Minibinder mutations against a Spo0A C-terminal domain protein

The starting design was a 64-residue minibinder that lay with two helices against its target, a sporulation initiation factor Spo0A C-terminal domain-containing protein from Bacillota. Every structure and binding outcome described here was computed, and none was measured.

Target sequence: MGSRRAVAVEYLLSLGFKPGNSGFYYLSDLITMRLSGEEIAPLSTCGYPKVGRKYKKSAATVDKSIQNAISGAWMRGDIDTLYLQFGNTVSSDRGKPGNLQFVFQACENLRCSRISGSGNEK

Starting binder sequence: SKEEERELRLKIRFLRGQIEWAEEELKSGRVKDPEDRKLYKERIEELKKKLERAKRRLEEVLSQ

Folding the sequences together gives this model.
């Protein structure tokens, strides 16, 4: 439904994603699907085909568009925010998360912020 | 404190990873547009400044 997607959209905007990037919308859908309990992994055989059918795009196009969107956010987003939200995901790879890793961490971050209480209150 | 030391070490690793990634994007030729290349260079400079700040803070914490 729209409220979960609106939450995903707002979150991605806060990280530095641009709405004009098609990968932005693909990520919004994948995050929404996972928050709703729908299976998205593995991306190549599950999440990407599901998104691709909606937007009439190949799984490869969906994959590439998401990679580009994340790279854009990593170039434009607030460095401290990216560290706080994703610092634990980039330790050994190419300095930014892979597509599935990003979606899973984004969902975890959203669940923690939506569940009020003493999460990381320091 | 040991918590601050751990946090600084994690931040330093994160910043270095971002710098390495962005430098590889420029070196690889994947970023061709001159305006995009300028943005990458500016981002790398910003990251390096934050990295130096974090390193100085870590040295202060360790020098107790």
């Amino acid at each position: 439904m729209g409220s979960r997607r609106a939450v995903a959209v707002e979150y991605l905007l806060s990280l530095g994603f641009k709405p004009g990037n098609s990968g932005f919308y693909y990520l919004s859908d994948l995050i929404t699907m996972r928050l709703s309990g729908e299976e998205i992994a593995p991306l190549s055989t599950c999440g990407y085909p599901k998104v691709g059918r909606k937007y009439k795009k190949s799984a490869a196009t969906v994959d590439k568009s998401i990679q580009n969107a994340i790279s854009g956010a990593w170039m434009r987003g607030d460095i401290d925010t990216l560290y706080l939200q994703f610092g634990n995901t980039v330790s050994s790879d190419r300095g930014k998360p892979g597509n599935l890793q990003f979606v899973f961490q984004a969902c975890e971050n959203l669940r923690c912020s939506r569940i009020s209480g003493s999460g990381n209150e320091k | 404190s040991k918590e601050e030391e751990r946090e600084l070490r994690l931040k330093i690793r994160f910043l270095r990873g971002q710098i390495e990634w962005a430098e590889e994007e420029l070196k690889s030729g994947r970023v061709k547009d001159p305006e995009d290349r300028k943005l990458y260079k500016e981002r790398i400079e910003e990251l390096k400044k934050k990295l130096e700040r974090a390193k100085r803070r870590l040295e202060e914490v360790l020098s107790q």

Below, all residues numbered above 64 belong to the target, and the rest to the binder. On the binder's first helix, Glu7, Leu10 and Lys11 gathered around target Tyr83, and Lys11 formed a salt bridge with Asp80. Phe14 lay against Leu82, Tyr83, Gly87 and Val90, Gln18 against Trp74, and Trp21 against Ser71, Trp74, Met75 and Lys96. On the second helix, Tyr40 and Arg43 met Met75, while Arg43, Glu46, Leu47 and Lys50 surrounded Ile79. Arg43 also hydrogen-bonded to the target backbone, and Lys50 paired with Asp80. Each variant was made from the best design so far, the incumbent, and compared with it.

1. Variant Arg43Lys had far lower predicted affinity than the incumbent. Arginine had hydrogen-bonded to the backbone of target Trp74, Met75 and Gly77 and rested against Met75 and Ile79, whereas lysine kept only the Met75 contact. The charge was unchanged, so the loss probably reflected arginine's broad guanidinium group, which can reach several carbonyls at once.

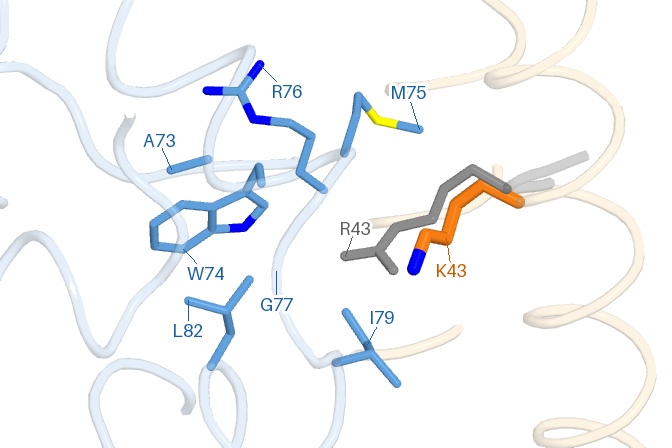
Arg43Lys near target Trp74, Met75, Gly77 and Ile79, with the old side chain in gray, the new one in orange and target residues in blue. Here and below, any dashes link polar atoms that lie close in one sampled model; only those that persist from model to model count as bonds in the text.

2. Phe14Thr, Leu39Tyr and Arg43Thr together badly hurt predicted binding. The variant could not be placed reliably on the target, so its contacts were unknown. Threonine is much smaller than either Phe14 or Arg43, and tyrosine added bulk where Leu39 had only grazed Met75. The blame could not be divided among them.

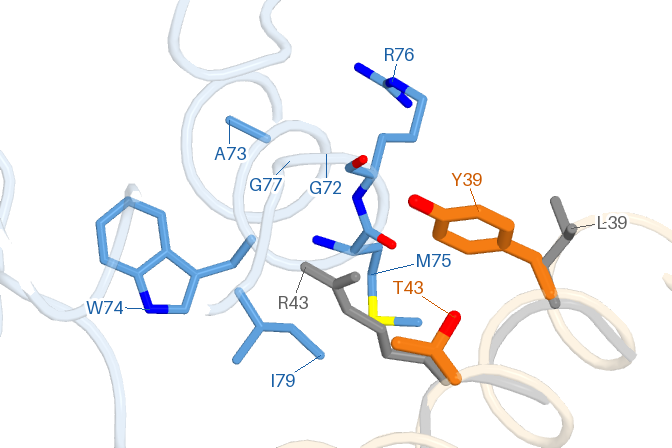
Arg43Thr and Leu39Tyr, laid onto the earlier design's pose, near target Trp74, Met75 and Gly77.

3. The Glu46Trp variant was expected to bind much more weakly than the incumbent. Tryptophan touched target Ile79, as glutamate had, but Arg43 lost its own contact with that residue. On the first helix, Phe14 and Leu15 now met Ile79, and Glu7 lost its backbone hydrogen bond to Tyr83. The large ring may have shifted how the binder sat.

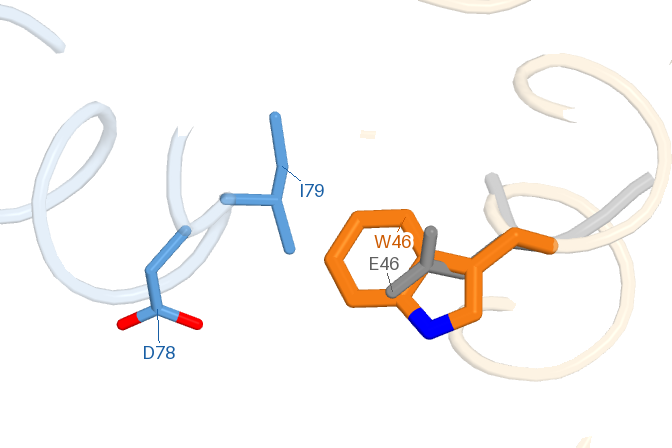
Glu46Trp beside target Asp78 and Ile79.

4. Introducing Phe14Ile brought a steep decline in predicted binding and left no trustworthy model of the complex. Phenylalanine had spanned target Leu82, Tyr83, Gly87 and Val90. Isoleucine is also hydrophobic, but it is shorter and branched near the backbone, which suggested that this patch needed the reach and flat shape of the ring.

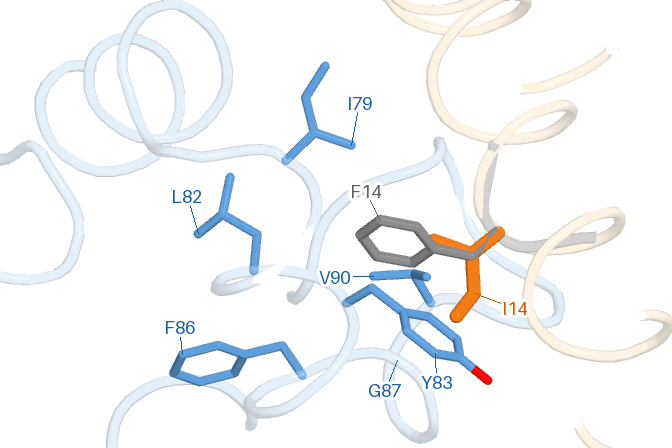
Phe14Ile, laid onto the earlier design's pose, near target Leu82, Tyr83, Gly87 and Val90.

5. For variant Glu20Lys, predicted affinity was higher, and it became the incumbent. Glu20, on the first helix, had made no lasting contact, while lysine just brushed Asp93 in a target loop. Leu10 also gained a contact with Gly87. Trading a negative charge for a positive one near an aspartate plausibly helped, although no salt bridge appeared.

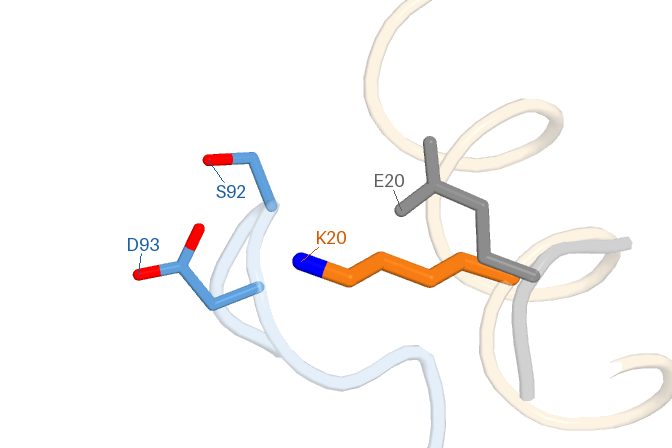
Glu20Lys near target Ser92 and Asp93.

6. Lys20Arg made little difference to predicted binding, and lysine stayed. Arginine hydrogen-bonded to the backbone of target Ser92 in place of lysine's light touch on Asp93. Either positive residue seemed to serve at this edge, where an added hydrogen bond brought no evident benefit.

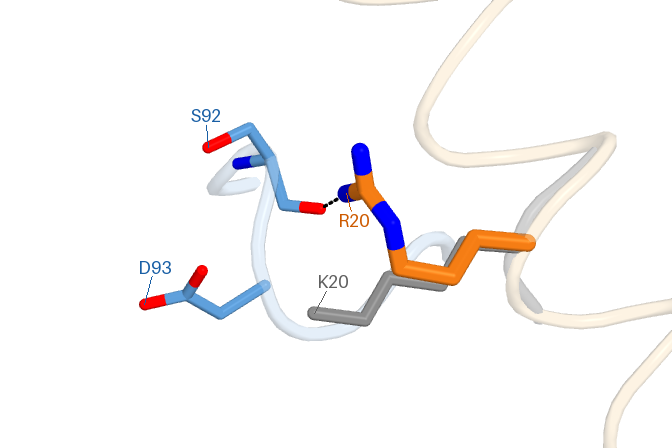
Lys20Arg near target Ser92 and Asp93.

7. The Lys11Met variant was expected to bind about as tightly as the incumbent and was not kept. Methionine still lay against target Tyr83 but could not form the salt bridge with Asp80, and Leu10 lost touch with Gly87. The salt bridge appeared dispensable, perhaps because exposed ion pairs compete with water.

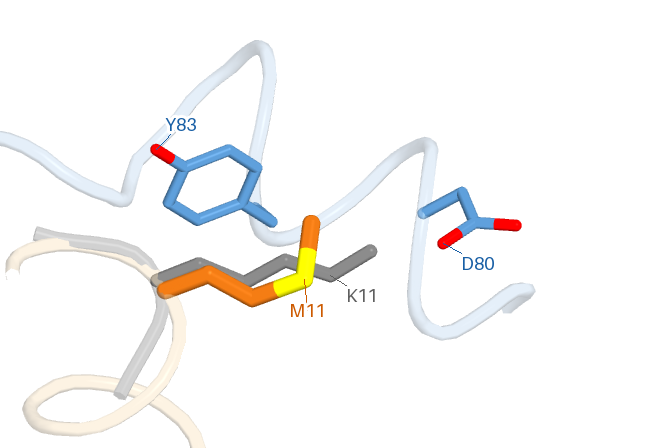
Lys11Met beside target Asp80 and Tyr83.

8. With Glu7Asp came an improvement in predicted binding, and the mutation was carried forward. Aspartate made the same hydrogen bonds to target Tyr83 as glutamate, including the one involving the backbone, and also rested against it. The contacts therefore did not explain the gain, though a shorter side chain may give up less freedom on binding.

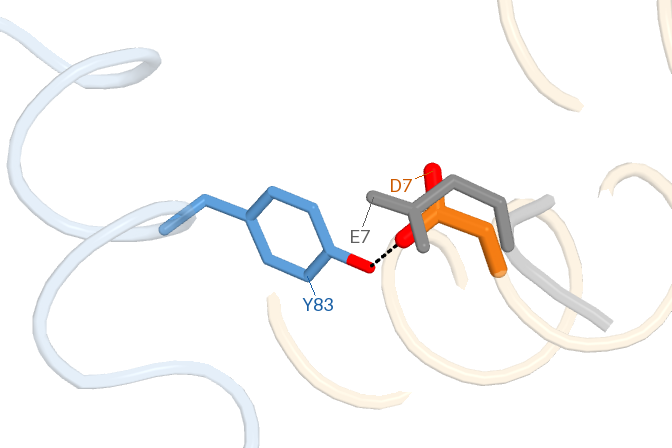
Glu7Asp beside target Tyr83.

9. Variant Leu10Ser had a predicted affinity similar to the incumbent's and was set aside. Leucine had touched target Tyr83, Gly87 and Asn88. Serine touched only Tyr83 but added a hydrogen bond to it, which may have offset the lost packing.

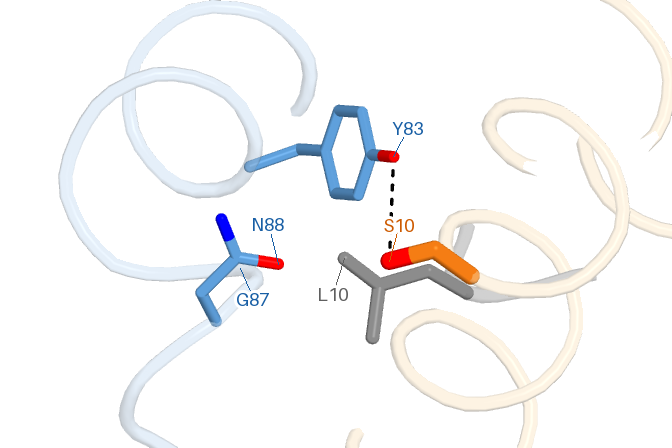
Leu10Ser near target Tyr83, Gly87 and Asn88.

10. Ala22Lys was very damaging to predicted binding. Alanine, on the first helix, had only skimmed target Met75, and lysine reached out to hydrogen-bond with the Trp74 backbone. However, Gln18 left Trp74 for the Gly95 backbone, and Asp7 lost its packing and a hydrogen bond at Tyr83. The long side chain seemed to unsettle the helix's fit at a cost greater than its new bond repaid.

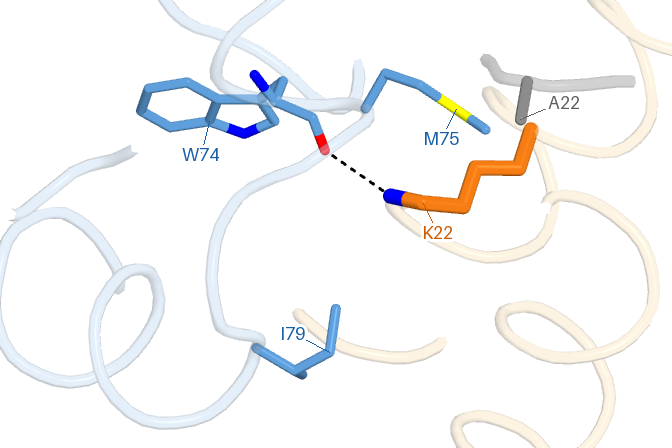
Ala22Lys near target Trp74, Met75 and Ile79.

11. The Phe14His variant was expected to bind far more weakly. Of phenylalanine's partners in the incumbent, target Leu82, Tyr83 and Gly87, histidine retained only Tyr83. Asp7 and Leu10 both lost packing against that tyrosine, although Lys11 gained a backbone hydrogen bond to it. A smaller, more polar ring apparently suited this patch poorly, so the position seemed to need both size and hydrophobicity.

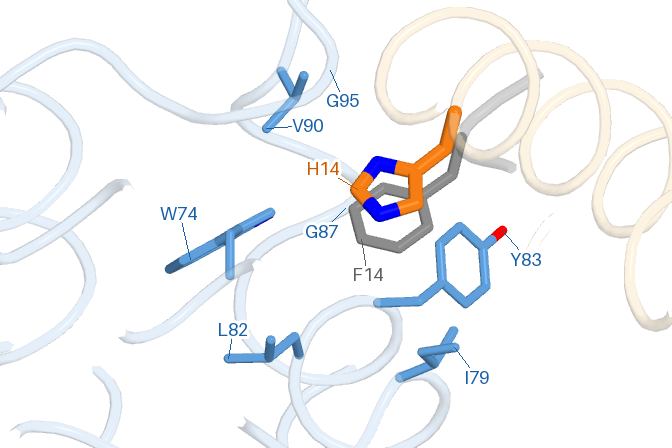
Phe14His near target Leu82, Tyr83, Gly87 and Val90.

12. Introducing Arg43Asn, Glu46Val and Lys50Arg caused a large drop in predicted binding, with no dependable bound arrangement. All three positions had bordered target Ile79. Asparagine was probably too short to reproduce the backbone hydrogen bonds of Arg43, but the mutations were not tested separately.

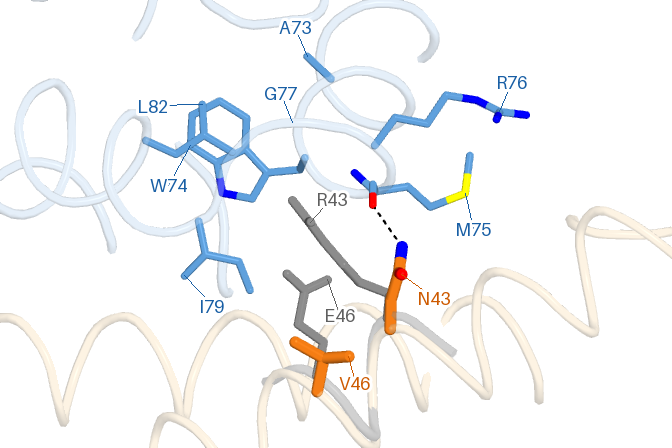
Arg43Asn and Glu46Val near target Trp74, Met75, Gly77 and Ile79.

13. The variant combining Arg13Lys, Arg43Lys and Lys50Arg had much lower predicted affinity. Lys43 hydrogen-bonded to the backbone of target Met75 and Gly77 but missed Trp74. Arg50 preserved the contacts with Ile79 and Asp80, and Lys13 touched Ser91 as well as Ser92. Elsewhere Lys20 gained a salt bridge with Asp93, while Lys11 lost its bridge with Asp80. Arg43Lys was the leading suspect, having done great harm alone in variant 1.

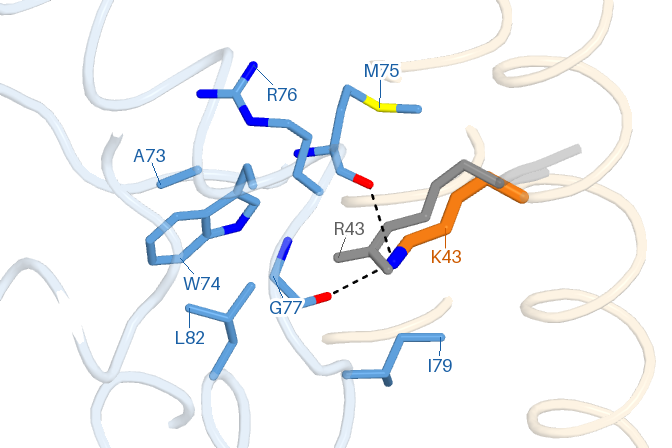
Arg43Lys near target Trp74, Met75, Gly77 and Ile79.

14. Arg13Lys on its own left predicted binding essentially unchanged and was not adopted. Arginine had rested against target Ser92, which lysine only grazed. That contact seemed to matter little, making this mutation an unlikely cause of the previous variant's decline.

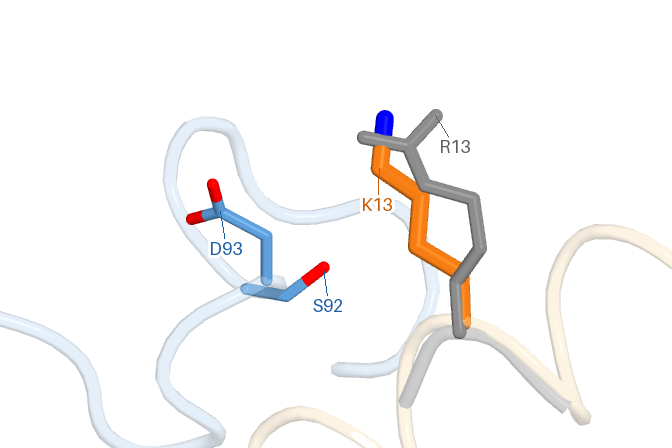
Arg13Lys near target Ser92 and Asp93.

15. A variant with Leu10Thr, Gly17Glu and Lys20Tyr was expected to bind much less tightly. Thr10 kept only target Tyr83, and Tyr20 made no lasting contact. Glu17 put a charged side chain by Ser91 and Ser92, where glycine had lain close to Ser92 and Gly95. Glu25 gained a salt bridge with Arg94, but Gln18 left Trp74 and Asp7 lost part of its hold on Tyr83. Crowding at position 17 or the lost charge at 20 could have been responsible, but neither was isolated.

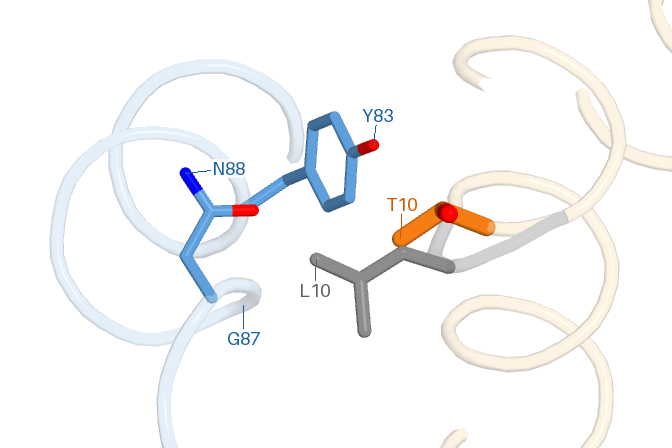
Leu10Thr near target Tyr83, Gly87 and Asn88.

16. Introducing Leu10Ser, Gln18Met and Arg53Glu improved predicted binding, and all three passed into the new incumbent. Ser10 again hydrogen-bonded to target Tyr83. Met18 lay against Trp74, as glutamine had, and Phe14 now reached Trp74 too. Position 53, on the second helix, had no persistent contact before or after. Since Leu10Ser alone had been neutral, nonpolar methionine against the tryptophan ring was a plausible source of the gain, but the charge reversal at 53 or the combination could also have mattered.

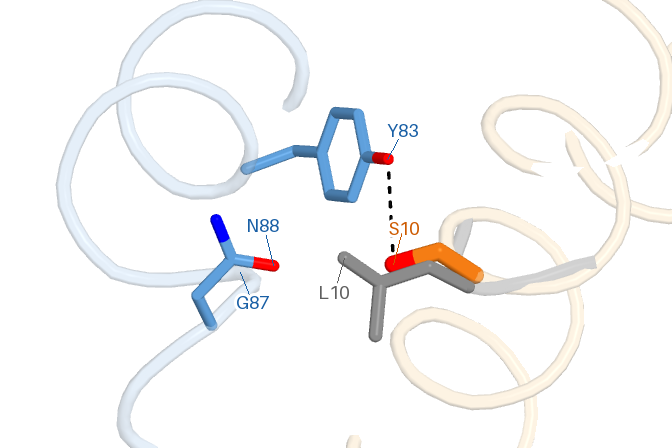
Leu10Ser near target Tyr83, Gly87 and Asn88.

17. For variant Leu47Ile, predicted affinity was about level with the incumbent's, and leucine remained. Both side chains rested against target Ile79. This hydrophobic contact seemed to tolerate a change in branching when the size stayed the same.

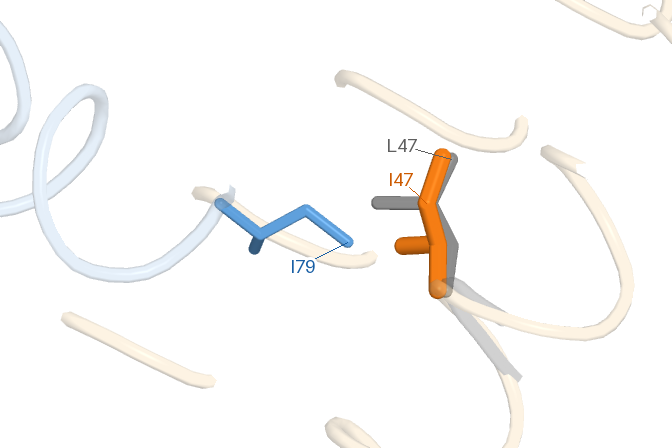
Leu47Ile beside target Ile79.

18. Ser10Thr had no clear effect on predicted binding, so serine was retained. Threonine stayed against target Tyr83 without serine's hydrogen bond, and its extra methyl group may have compensated. Leucine, serine and threonine had now all proved acceptable here in the models.

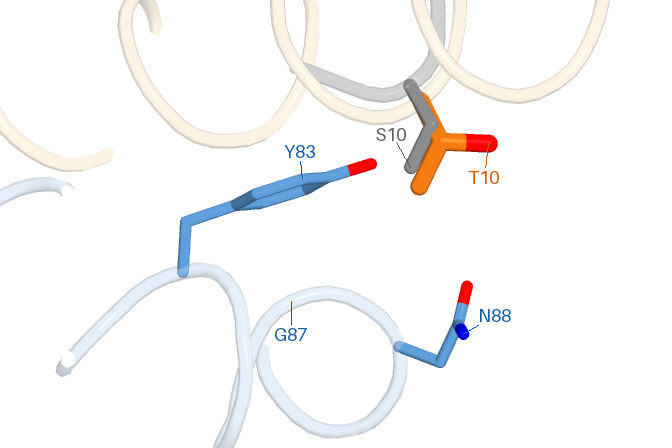
Ser10Thr near target Tyr83, Gly87 and Asn88.

19. The Lys50His variant was expected to bind roughly as well as the incumbent, which stayed in place. Histidine kept the contact with target Ile79 but lost the salt bridge with Asp80. As at position 11, pairing with this aspartate appeared optional, though the two bridges were never removed together.

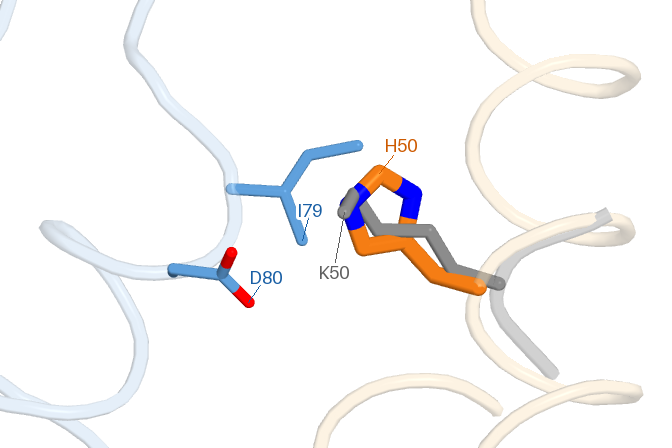
Lys50His beside target Ile79 and Asp80.

The best design overall was variant 16, which carried Glu7Asp, Leu10Ser, Gln18Met, Glu20Lys and Arg53Glu. It was predicted to bind far better than the starting design, and its interface was modelled with confidence.

Final binder sequence: SKEEERDLRSKIRFLRGMIKWAEEELKSGRVKDPEDRKLYKERIEELKKKLEEAKRRLEEVLSQ

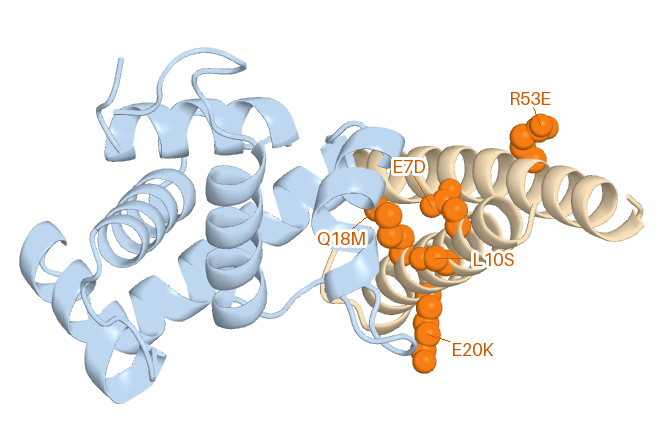
The whole final complex, with the target in pale blue, the binder in pale orange and the side chains that differ from the start as orange spheres.

The predictions favored a binder built around Phe14 and Arg43, neither of which was replaced without a large loss. Position 14 called for a large hydrophobic ring against target Trp74, Leu82, Tyr83, Gly87 and Val90. Position 43 called for arginine's hydrogen bonds to the backbone of Trp74, Met75 and Gly77. Trp21 and Tyr40 also covered the area around Met75, but were never varied.

Around that core, the models preferred aspartate to glutamate at 7, beside Tyr83, and a positive residue at 20, near Asp93. Methionine at 18 fitted against Trp74, although its own contribution was not established. Positions 10, 11, 13, 47 and 50 accepted the single substitutions tried, and neither salt bridge to Asp80 seemed essential by itself. The predictions argued against smaller side chains at 14 and 43, even chemically similar ones, and against added bulk such as lysine at 22 or tryptophan at 46, where established contacts elsewhere were lost.